Designing a small binder for a MarR-family regulator

An arginine on a helix stands out at this site, offering a positive charge beside a patch rich in threonines. The target is a MarR-family transcriptional regulator from an unclassified Bradyrhizobium, and the binder is a 63-residue miniprotein with three helices.

Target sequence: MAGRNKRKAGASWPLEERPGYLIRRLHQIHVALFQEKCAAFEITPLQYSLLTALAKRGTADQTALAQDIALDRTTTTGALKRLQARGFIDRSVGPRDRRSRTCRLTRSGAALLRKIERPARAAHLATVADLTTADQKHFIAMMRAIVEAQGQRRGATRPPA

Starting binder: MSKKAREAMEEFVEIFFENGEEFDDGELRVSAYYTMEDVMLDPEEIAEGFEYVAFLMAERYSR

Predicted structure:
Amino acid sequence: MAGRNKRKAGASWPLEERPGYLIRRLHQIHVALFQEKCAAFEITPLQYSLLTALAKRGTADQTALAQDIALDRTTTTGALKRLQARGFIDRSVGPRDRRSRTCRLTRSGAALLRKIERPARAAHLATVADLTTADQKHFIAMMRAIVEAQGQRRGATRPPA
Amino acid sequence: MSKKAREAMEEFVEIFFENGEEFDDGELRVSAYYTMEDVMLDPEEIAEGFEYVAFLMAERYSR
Repeated sequence: MAGRNKRKAGASWPLEERPGYLIRRLHQIHVALFQEKCAAFEITPLQYSLLTALAKRGTADQTALAQDIALDRTTTTGALKRLQARGFIDRSVGPRDRRSRTCRLTRSGAALLRKIERPARAAHLATVADLTTADQKHFIAMMRAIVEAQGQRRGATRPPA
Repeated sequence: MSKKAREAMEEFVEIFFENGEEFDDGELRVSAYYTMEDVMLDPEEIAEGFEYVAFLMAERYSR
């Protein structure tokens, strides 16, 4: 059994080819591009996602928003409180659950969302811009297929309509 | 540790217990990570934040 440490798994399956590594690197790249292009607004990709979800829904509780952005309630509540502290959303006690908060955009939040729309879209486009247009569409479709297949197996993140 | 990192993890722990969340260690680390990313901490601040949140959690459970 001498030389066991000399047989490197990395040589047979290089780190940079592994989906987990590539996903982590892509996330880092996207966050950096979003911060670069949206620096003037001091808004994170997570906060942008929450604002757009609220714009689409009109009002929503924190559980629905956590599901929309695919994150846990603790992370989501924290981000919502930070947006509220900056005056971009209102949060009030929900009618059916004392722990639940109903959220909506303020006038300032709606105005921010309009101003950040182009830079934020540019950040998302920049994330995949090194691919041809055809490859961008293919890559996005493959990512969606994986996400949707896992969502179907879990089923728990989406209650029946 | 930066003031930003300290305050973020203090707020994270308060929300965690207010929500009545029960995370395993992996879920806790993922949630804390995204919280620190949401306040725009750099990698060194994130490493310090992980140490601090572990301390805060231990403090809350010490009885």

All structures here are computed, and every shift in binding is a model's prediction rather than a measurement. Changes are always in the binder, and each design is built on and compared with the running best, initially the starting binder.

1. Could E21P, F23L and S31T give the binder a tighter hold? Glu21 forms a salt bridge with target Arg73, Phe23 rests against target Asp72, and Ser31 hydrogen-bonds to target Asp72 and Thr75. No, the predicted hold is far looser. Thr31 keeps a backbone hydrogen bond to Thr75 and touches Asp72, but Pro21 and Leu23 both lose contact. Proline may distort their loop, though no single change can be blamed.

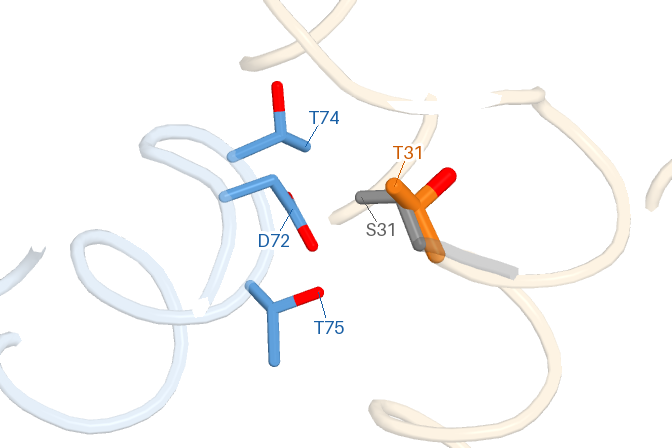
S31T beside target Asp72, Thr74 and Thr75, with the old side chain gray, the new one orange and target residues blue. In every panel, a dashed line is a polar contact in that particular model; only those that persist from model to model count as bonds in the text.

2. If the running best acquires T35D, where Thr35 only grazes target Thr75 and Arg82, which way does binding move? Downward, the model predicts. Asp35 gains a salt bridge with Arg82, but binder Glu11 loses its own, and binder Asp38 loses a backbone hydrogen bond to target Gln47. The newcomer seems to disturb existing partnerships.

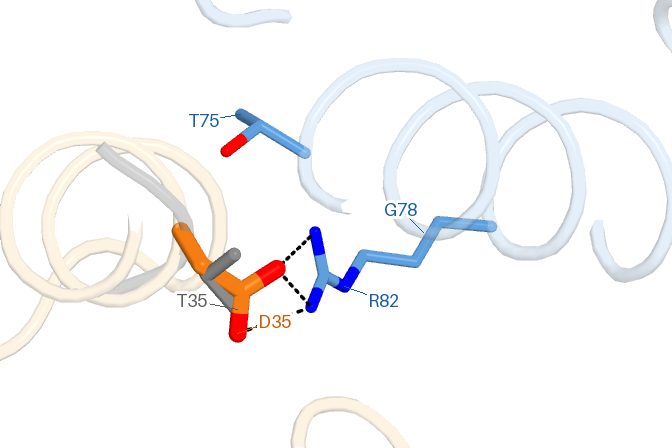
T35D with target Thr75, Gly78 and Arg82.

3. Suppose E11I replaces the glutamate that forms salt bridges with target Lys81 and Arg82. Is that an upgrade? No, a predicted downgrade. Ile11 merely brushes Lys81, and a hydrocarbon side chain cannot balance positive charge, which probably explains the loss.

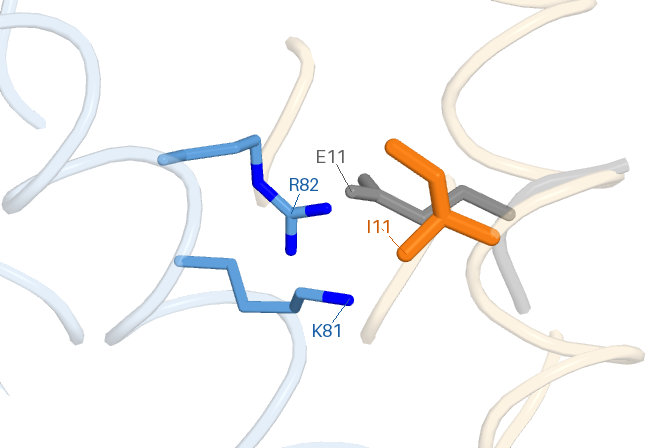
E11I with target Lys81 and Arg82.

4. How would F12T, F23N and D38V change the interaction? Phe12 lies against target Thr74 and Phe23 against target Asp72. Asp38 hydrogen-bonds to target Thr44 and Gln47, forms a salt bridge with Arg82, and touches Leu46 and Ala79. They are predicted to weaken it greatly. The binder shifts position, Val38 makes no lasting contact, and Thr12 and Asn23 only skim the target. Losing the aspartate's network is a plausible cause, but it is not tested alone here.

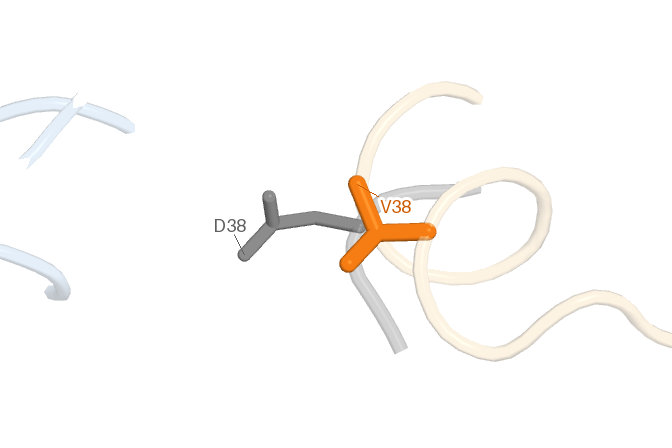
D38V, with the old binder laid onto the new pose and no target residue close enough to draw.

5. Could K3E, F16Y and S31A tighten the hold? Lys3 has no stable partner on the target, Phe16 grazes target Thr74, and Ser31 hydrogen-bonds to target Asp72 and Thr75. Yes, the predicted hold is tighter, and all three changes enter the running best. Glu3 stays out of contact, Tyr16 still grazes Thr74, and Ala31 keeps only the backbone bond to Thr75. Alanine's liking for helices may help, but the contacts do not explain the gain or show which change earns it.

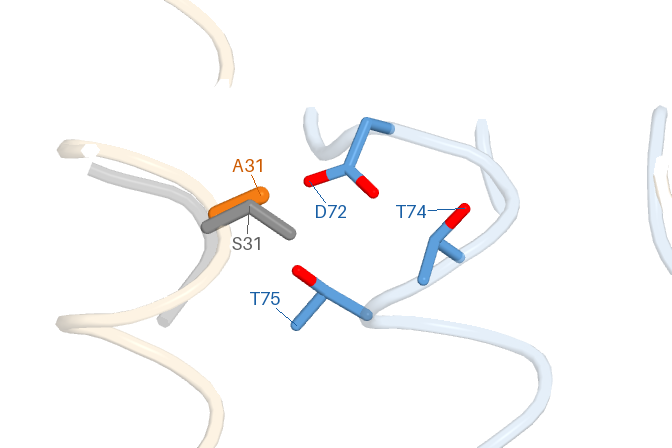
S31A with target Asp72, Thr74 and Thr75.

6. Which way does binding move with E27Q, at a glutamate on the second helix that has no consistent target contact? Probably nowhere, as the prediction stays flat. Gln27 finds no partner either, so the charge appears to matter little here. The running best keeps Glu27.

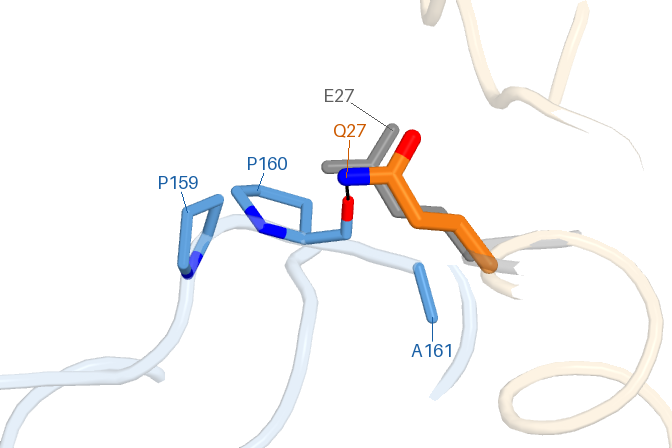
E27Q with target Pro159, Pro160 and Ala161.

7. Suppose E44K reverses the charge of Glu44, which sits on the third helix, clear of the target. Is that an upgrade? No, the model calls it a wash, and the change is left behind. Lys44 is also out of contact, which likely explains why either charge serves.

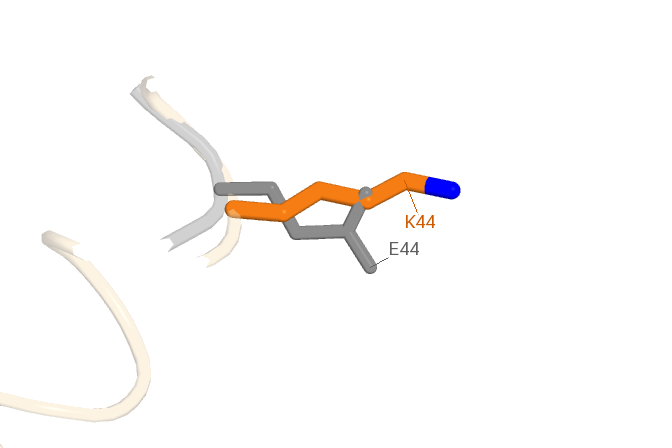
E44K, with no target residue near enough to draw.

8. How would N19H, E21K and Y34N alter the interaction? Asn19 lightly touches target Arg73, Thr74 and Thr77, Glu21 forms a salt bridge with Arg73, and Tyr34 leans on target Leu71. They are expected to weaken it. His19 gains hydrogen bonds to Arg73 and Thr77, but Lys21 loses contact and Asn34 meets target Thr75 instead of Leu71. Positive charge near Arg73, or the lost hydrophobic contact, may outweigh the new bonds.

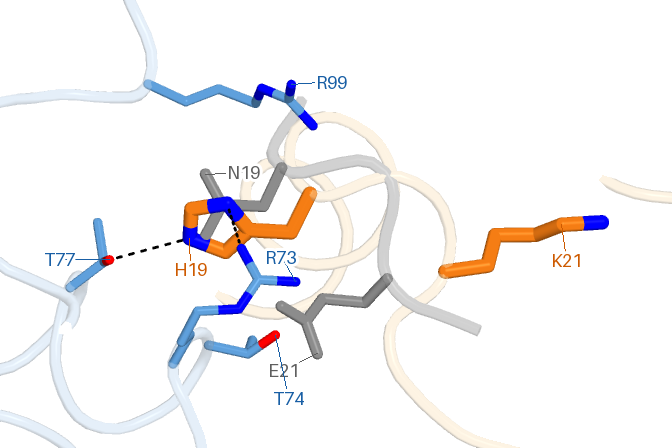
N19H and E21K with target Arg73, Thr74, Thr77 and Arg99.

9. Could T35Q, lengthening the threonine at the edge of target Thr75 and Arg82, give a tighter hold? No, the modelled hold is looser, even though Gln35 hydrogen-bonds to Arg82. Aspartate and glutamine have now both reached this arginine and fared worse, suggesting that the compact threonine fits the space better.

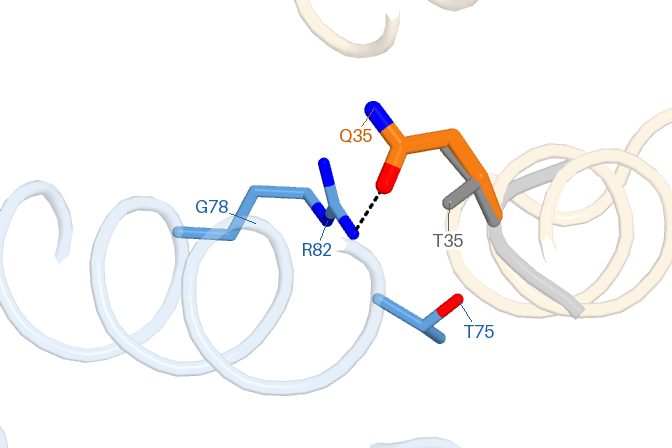
T35Q with target Thr75, Gly78 and Arg82.

10. If the running best takes on E37L, replacing the glutamate that hydrogen-bonds to target His27, where does binding go? Most likely downward, according to the prediction. Leu37 settles against His27 and target Val31, but it cannot hydrogen-bond through its side chain. The added hydrophobic contact apparently does not repay the polar one.

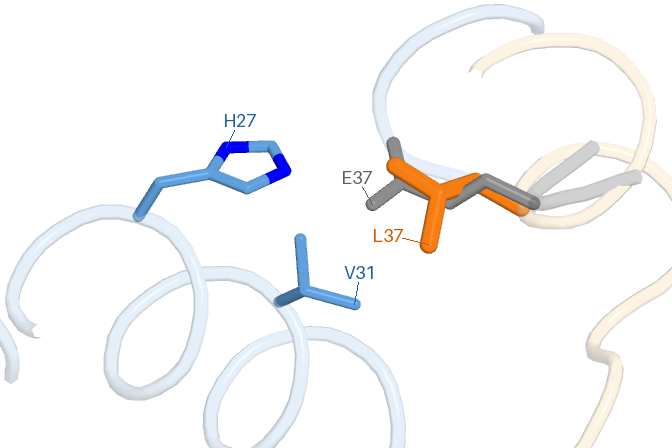
E37L with target His27 and Val31.

11. Suppose D38I alone replaces the aspartate that links target Thr44, Gln47 and Arg82. Is that an upgrade? No, a large predicted downgrade. Ile38 nestles against target Leu46, Gln47 and Ala79, but the hydrogen bonds and salt bridge vanish. This pocket seems to need a side chain that satisfies its polar groups as well as filling it.

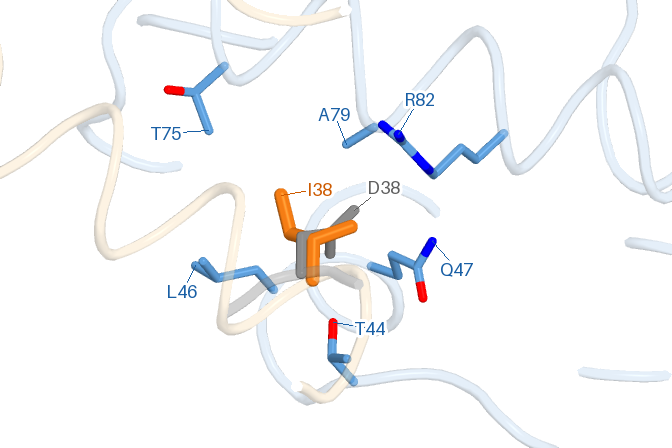
D38I with target Thr44, Leu46, Gln47, Thr75, Ala79 and Arg82.

12. How would F23L by itself change the interaction, given that Phe23 lies against target Asp72 and Thr74? It is predicted to strengthen it, and this design becomes the running best. Leu23 keeps the Asp72 contact, while binder Tyr16 closes on Thr74 and binder Asn19 hydrogen-bonds to target Thr77. Binder Glu21 loses its salt bridge with target Arg73 and rests against Asp72. The smaller side chain may let its neighbours settle. Design 1 also contained F23L, so a group's result need not apply to each member.

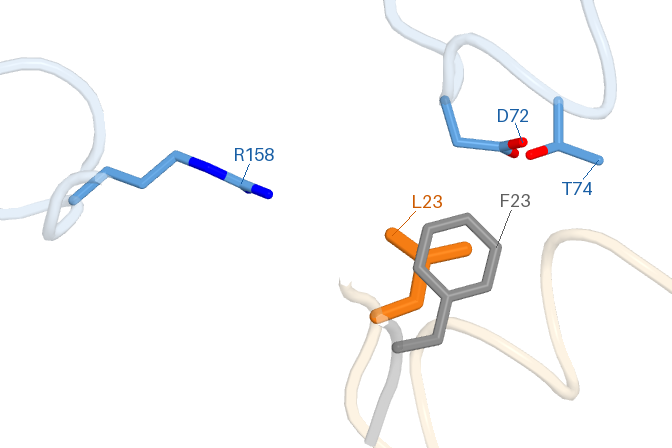
F23L with target Asp72, Thr74 and Arg158.

13. Could D38Y tighten the hold by putting an aromatic ring where Asp38 engages target Thr44, Gln47 and Arg82? No, the computed hold is much looser. Tyr38 spreads across target Leu46, Thr75, Gly78, Ala79 and Arg82, and hydrogen-bonds to the backbone of Ala79. Broad contact appears to be no substitute for the aspartate's charge and hydrogen bonds.

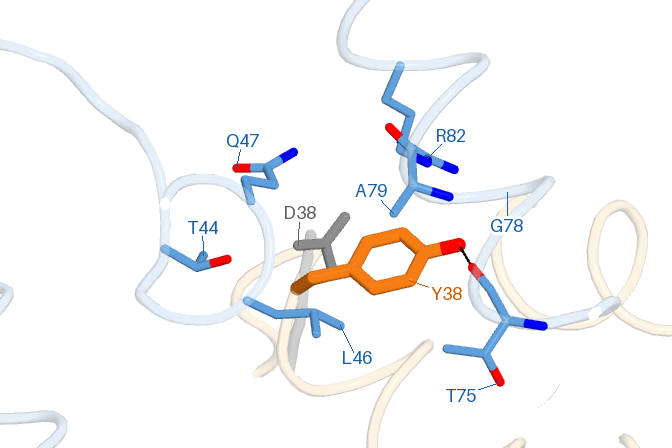
D38Y with target Thr44, Leu46, Gln47, Thr75, Gly78, Ala79 and Arg82.

14. Which way does binding move with L23R, E37S and V39Y? Leu23 touches target Asp72, Glu37 hydrogen-bonds to target His27, and Val39 sits against target Arg82. Sharply downward, the model predicts. It cannot place this binder reliably, so there are no new contacts to read and no way to apportion the loss.

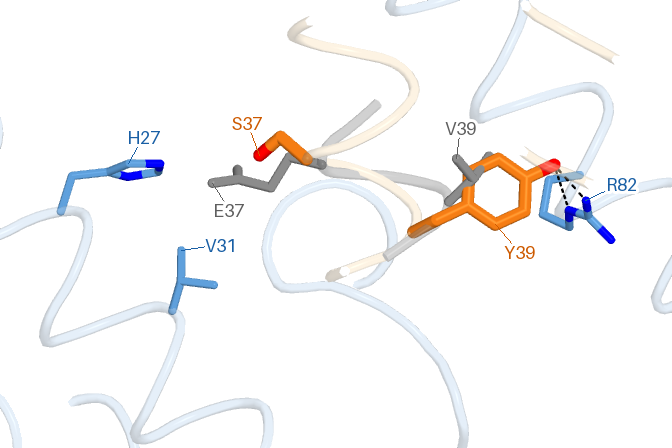
E37S and V39Y with target His27, Val31 and Arg82.

15. Suppose E22I, E37L and D38K arrive together. Glu22 has no regular target partner, Glu37 bonds to target His27, and Asp38 joins target Thr44, Gln47 and Arg82. Is that an upgrade? No, a severe predicted downgrade, with no trustworthy placement of the binder. Lys38 would bring positive charge toward Arg82, a plausible source of repulsion, and E37L has already fared worse alone.

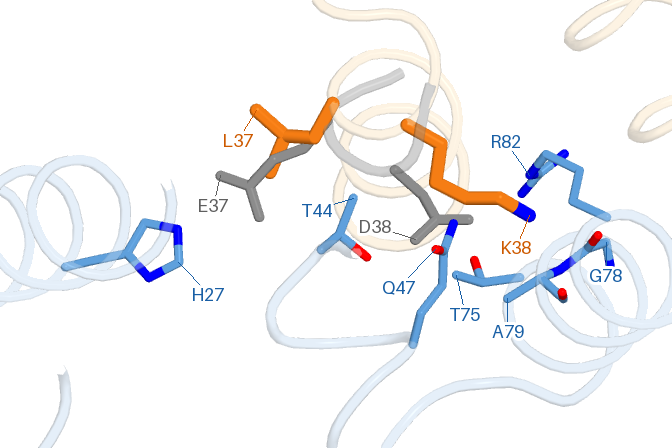
D38K and E37L, laid onto the earlier design's pose, with target His27, Thr44, Gln47, Thr75, Gly78, Ala79 and Arg82.

16. How would D24N, D42T and M57I affect the interaction? Asp24 and Asp42 lie in loops and Met57 on the third helix, none in sustained contact with the target. They are expected to leave it about the same, and are not carried forward. The replacements also stay off the interface, probably accounting for the flat result.

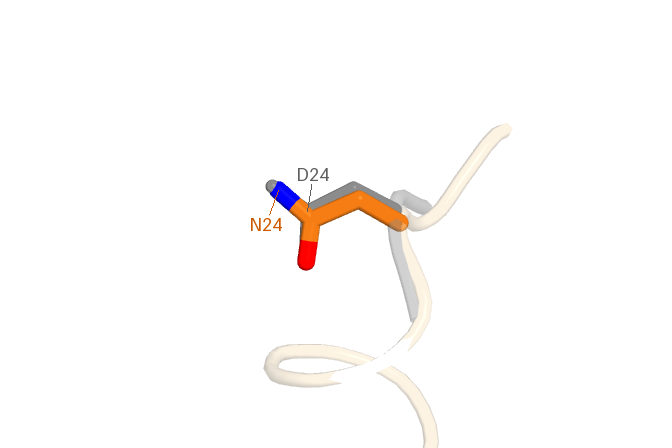
D24N, with no target residue close enough to draw.

17. Could Y33F, removing the hydroxyl from a tyrosine that brushes target His27, give a tighter hold? No, the predicted hold stays similar, and Tyr33 remains. Phe33 brushes His27 just as lightly, so the hydroxyl seems to contribute little.

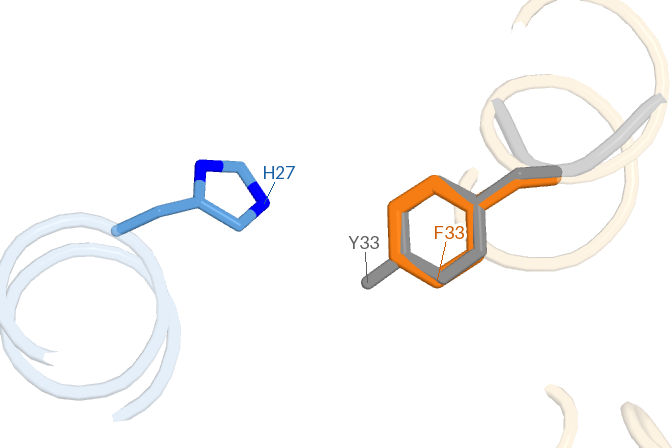
Y33F with target His27.

18. If the running best acquires Y16V, A31S and M40K, which way does binding move? Tyr16 rests against target Thr74, Ala31 makes a backbone hydrogen bond to target Thr75, and Met40 stretches along target Glu42, Ile43 and Thr44. Far downward, in the prediction. Ser31 regains side-chain bonds to target Asp72 and Thr75, but Val16 hardly reaches Thr74 and Lys40 keeps only Thr44. Lost packing may be the cause, although the changes are not separated.

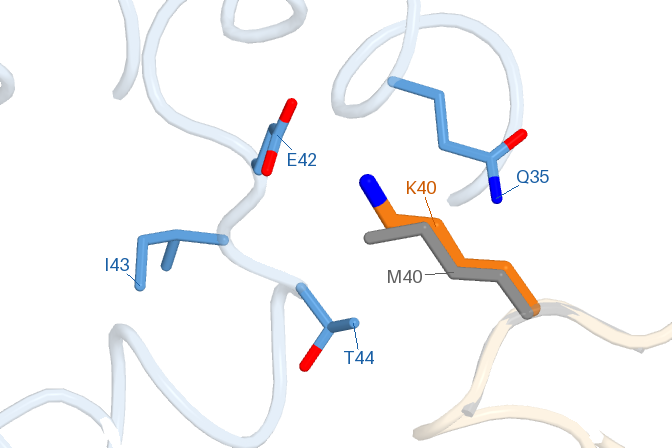
M40K with target Gln35, Glu42, Ile43 and Thr44.

19. Suppose L23Q makes the side chain against target Asp72 polar. Is that an upgrade? No, a predicted downgrade. Gln23 only skims Asp72, and binder Tyr16 loses its packing with target Thr74, although binder Glu21 recovers its salt bridge with target Arg73. A modest hydrophobic side chain seems to seat this loop better.

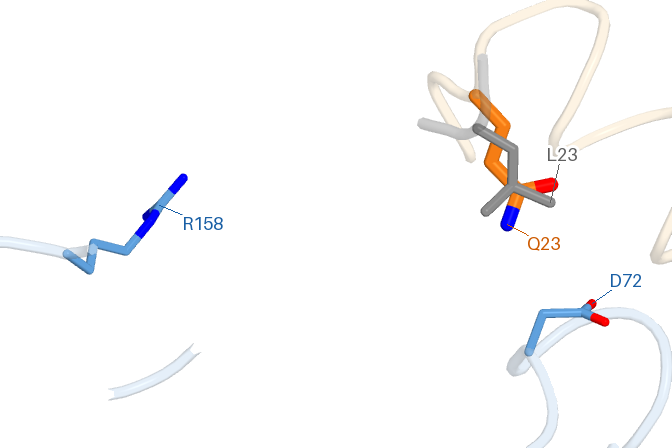
L23Q with target Asp72 and Arg158.

The best overall is design 12, carrying K3E, F16Y, F23L and S31A. It is predicted to bind far better than the starting binder, and the model is confident of its interface.

Final binder: MSEKAREAMEEFVEIYFENGEELDDGELRVAAYYTMEDVMLDPEEIAEGFEYVAFLMAERYSR

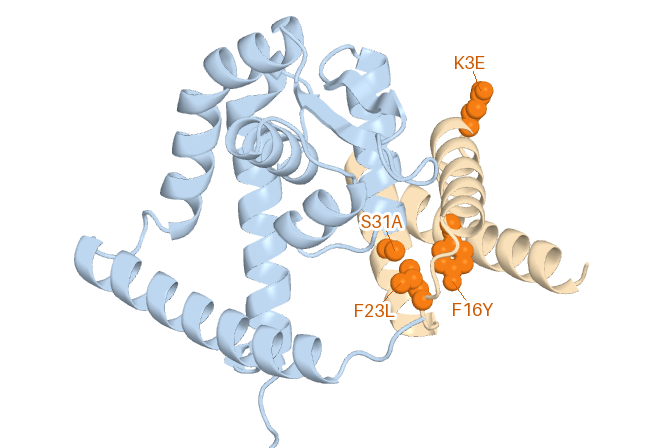
The whole final complex, with the target pale blue, the binder pale orange and side chains that differ from the start as orange spheres.

The predictions favor, above all, an aspartate at binder position 38, hydrogen-bonded to target Thr44 and Gln47 and paired with Arg82. Every design replacing it fares far worse. They also favor glutamate at 11, facing target Lys81 and Arg82, and at 37, facing target His27. At position 23, leucine against target Asp72 outperforms both phenylalanine and glutamine.

Around this core, binder Phe12, Ile15 and Tyr16 cover target Thr74, while Ala31 meets target Thr75, Tyr34 meets Leu71, Val39 meets Arg82, and Met40 lies along Glu42 to Thr44. Binder Asn19 and Glu21 hydrogen-bond to the target's Arg73 to Thr77 stretch. These contacts are reasonable to keep, though none is tested alone. Positions 24, 27, 33, 42, 44 and 57 tolerate the changes tried.

The predictions argue against trading the acids at 11, 37 or 38 for hydrophobic side chains, and against replacing Thr35 with a polar residue that reaches for target Arg82. On this surface, a new bond can come with weaker predicted binding, so judge each change by what its neighbours lose as well.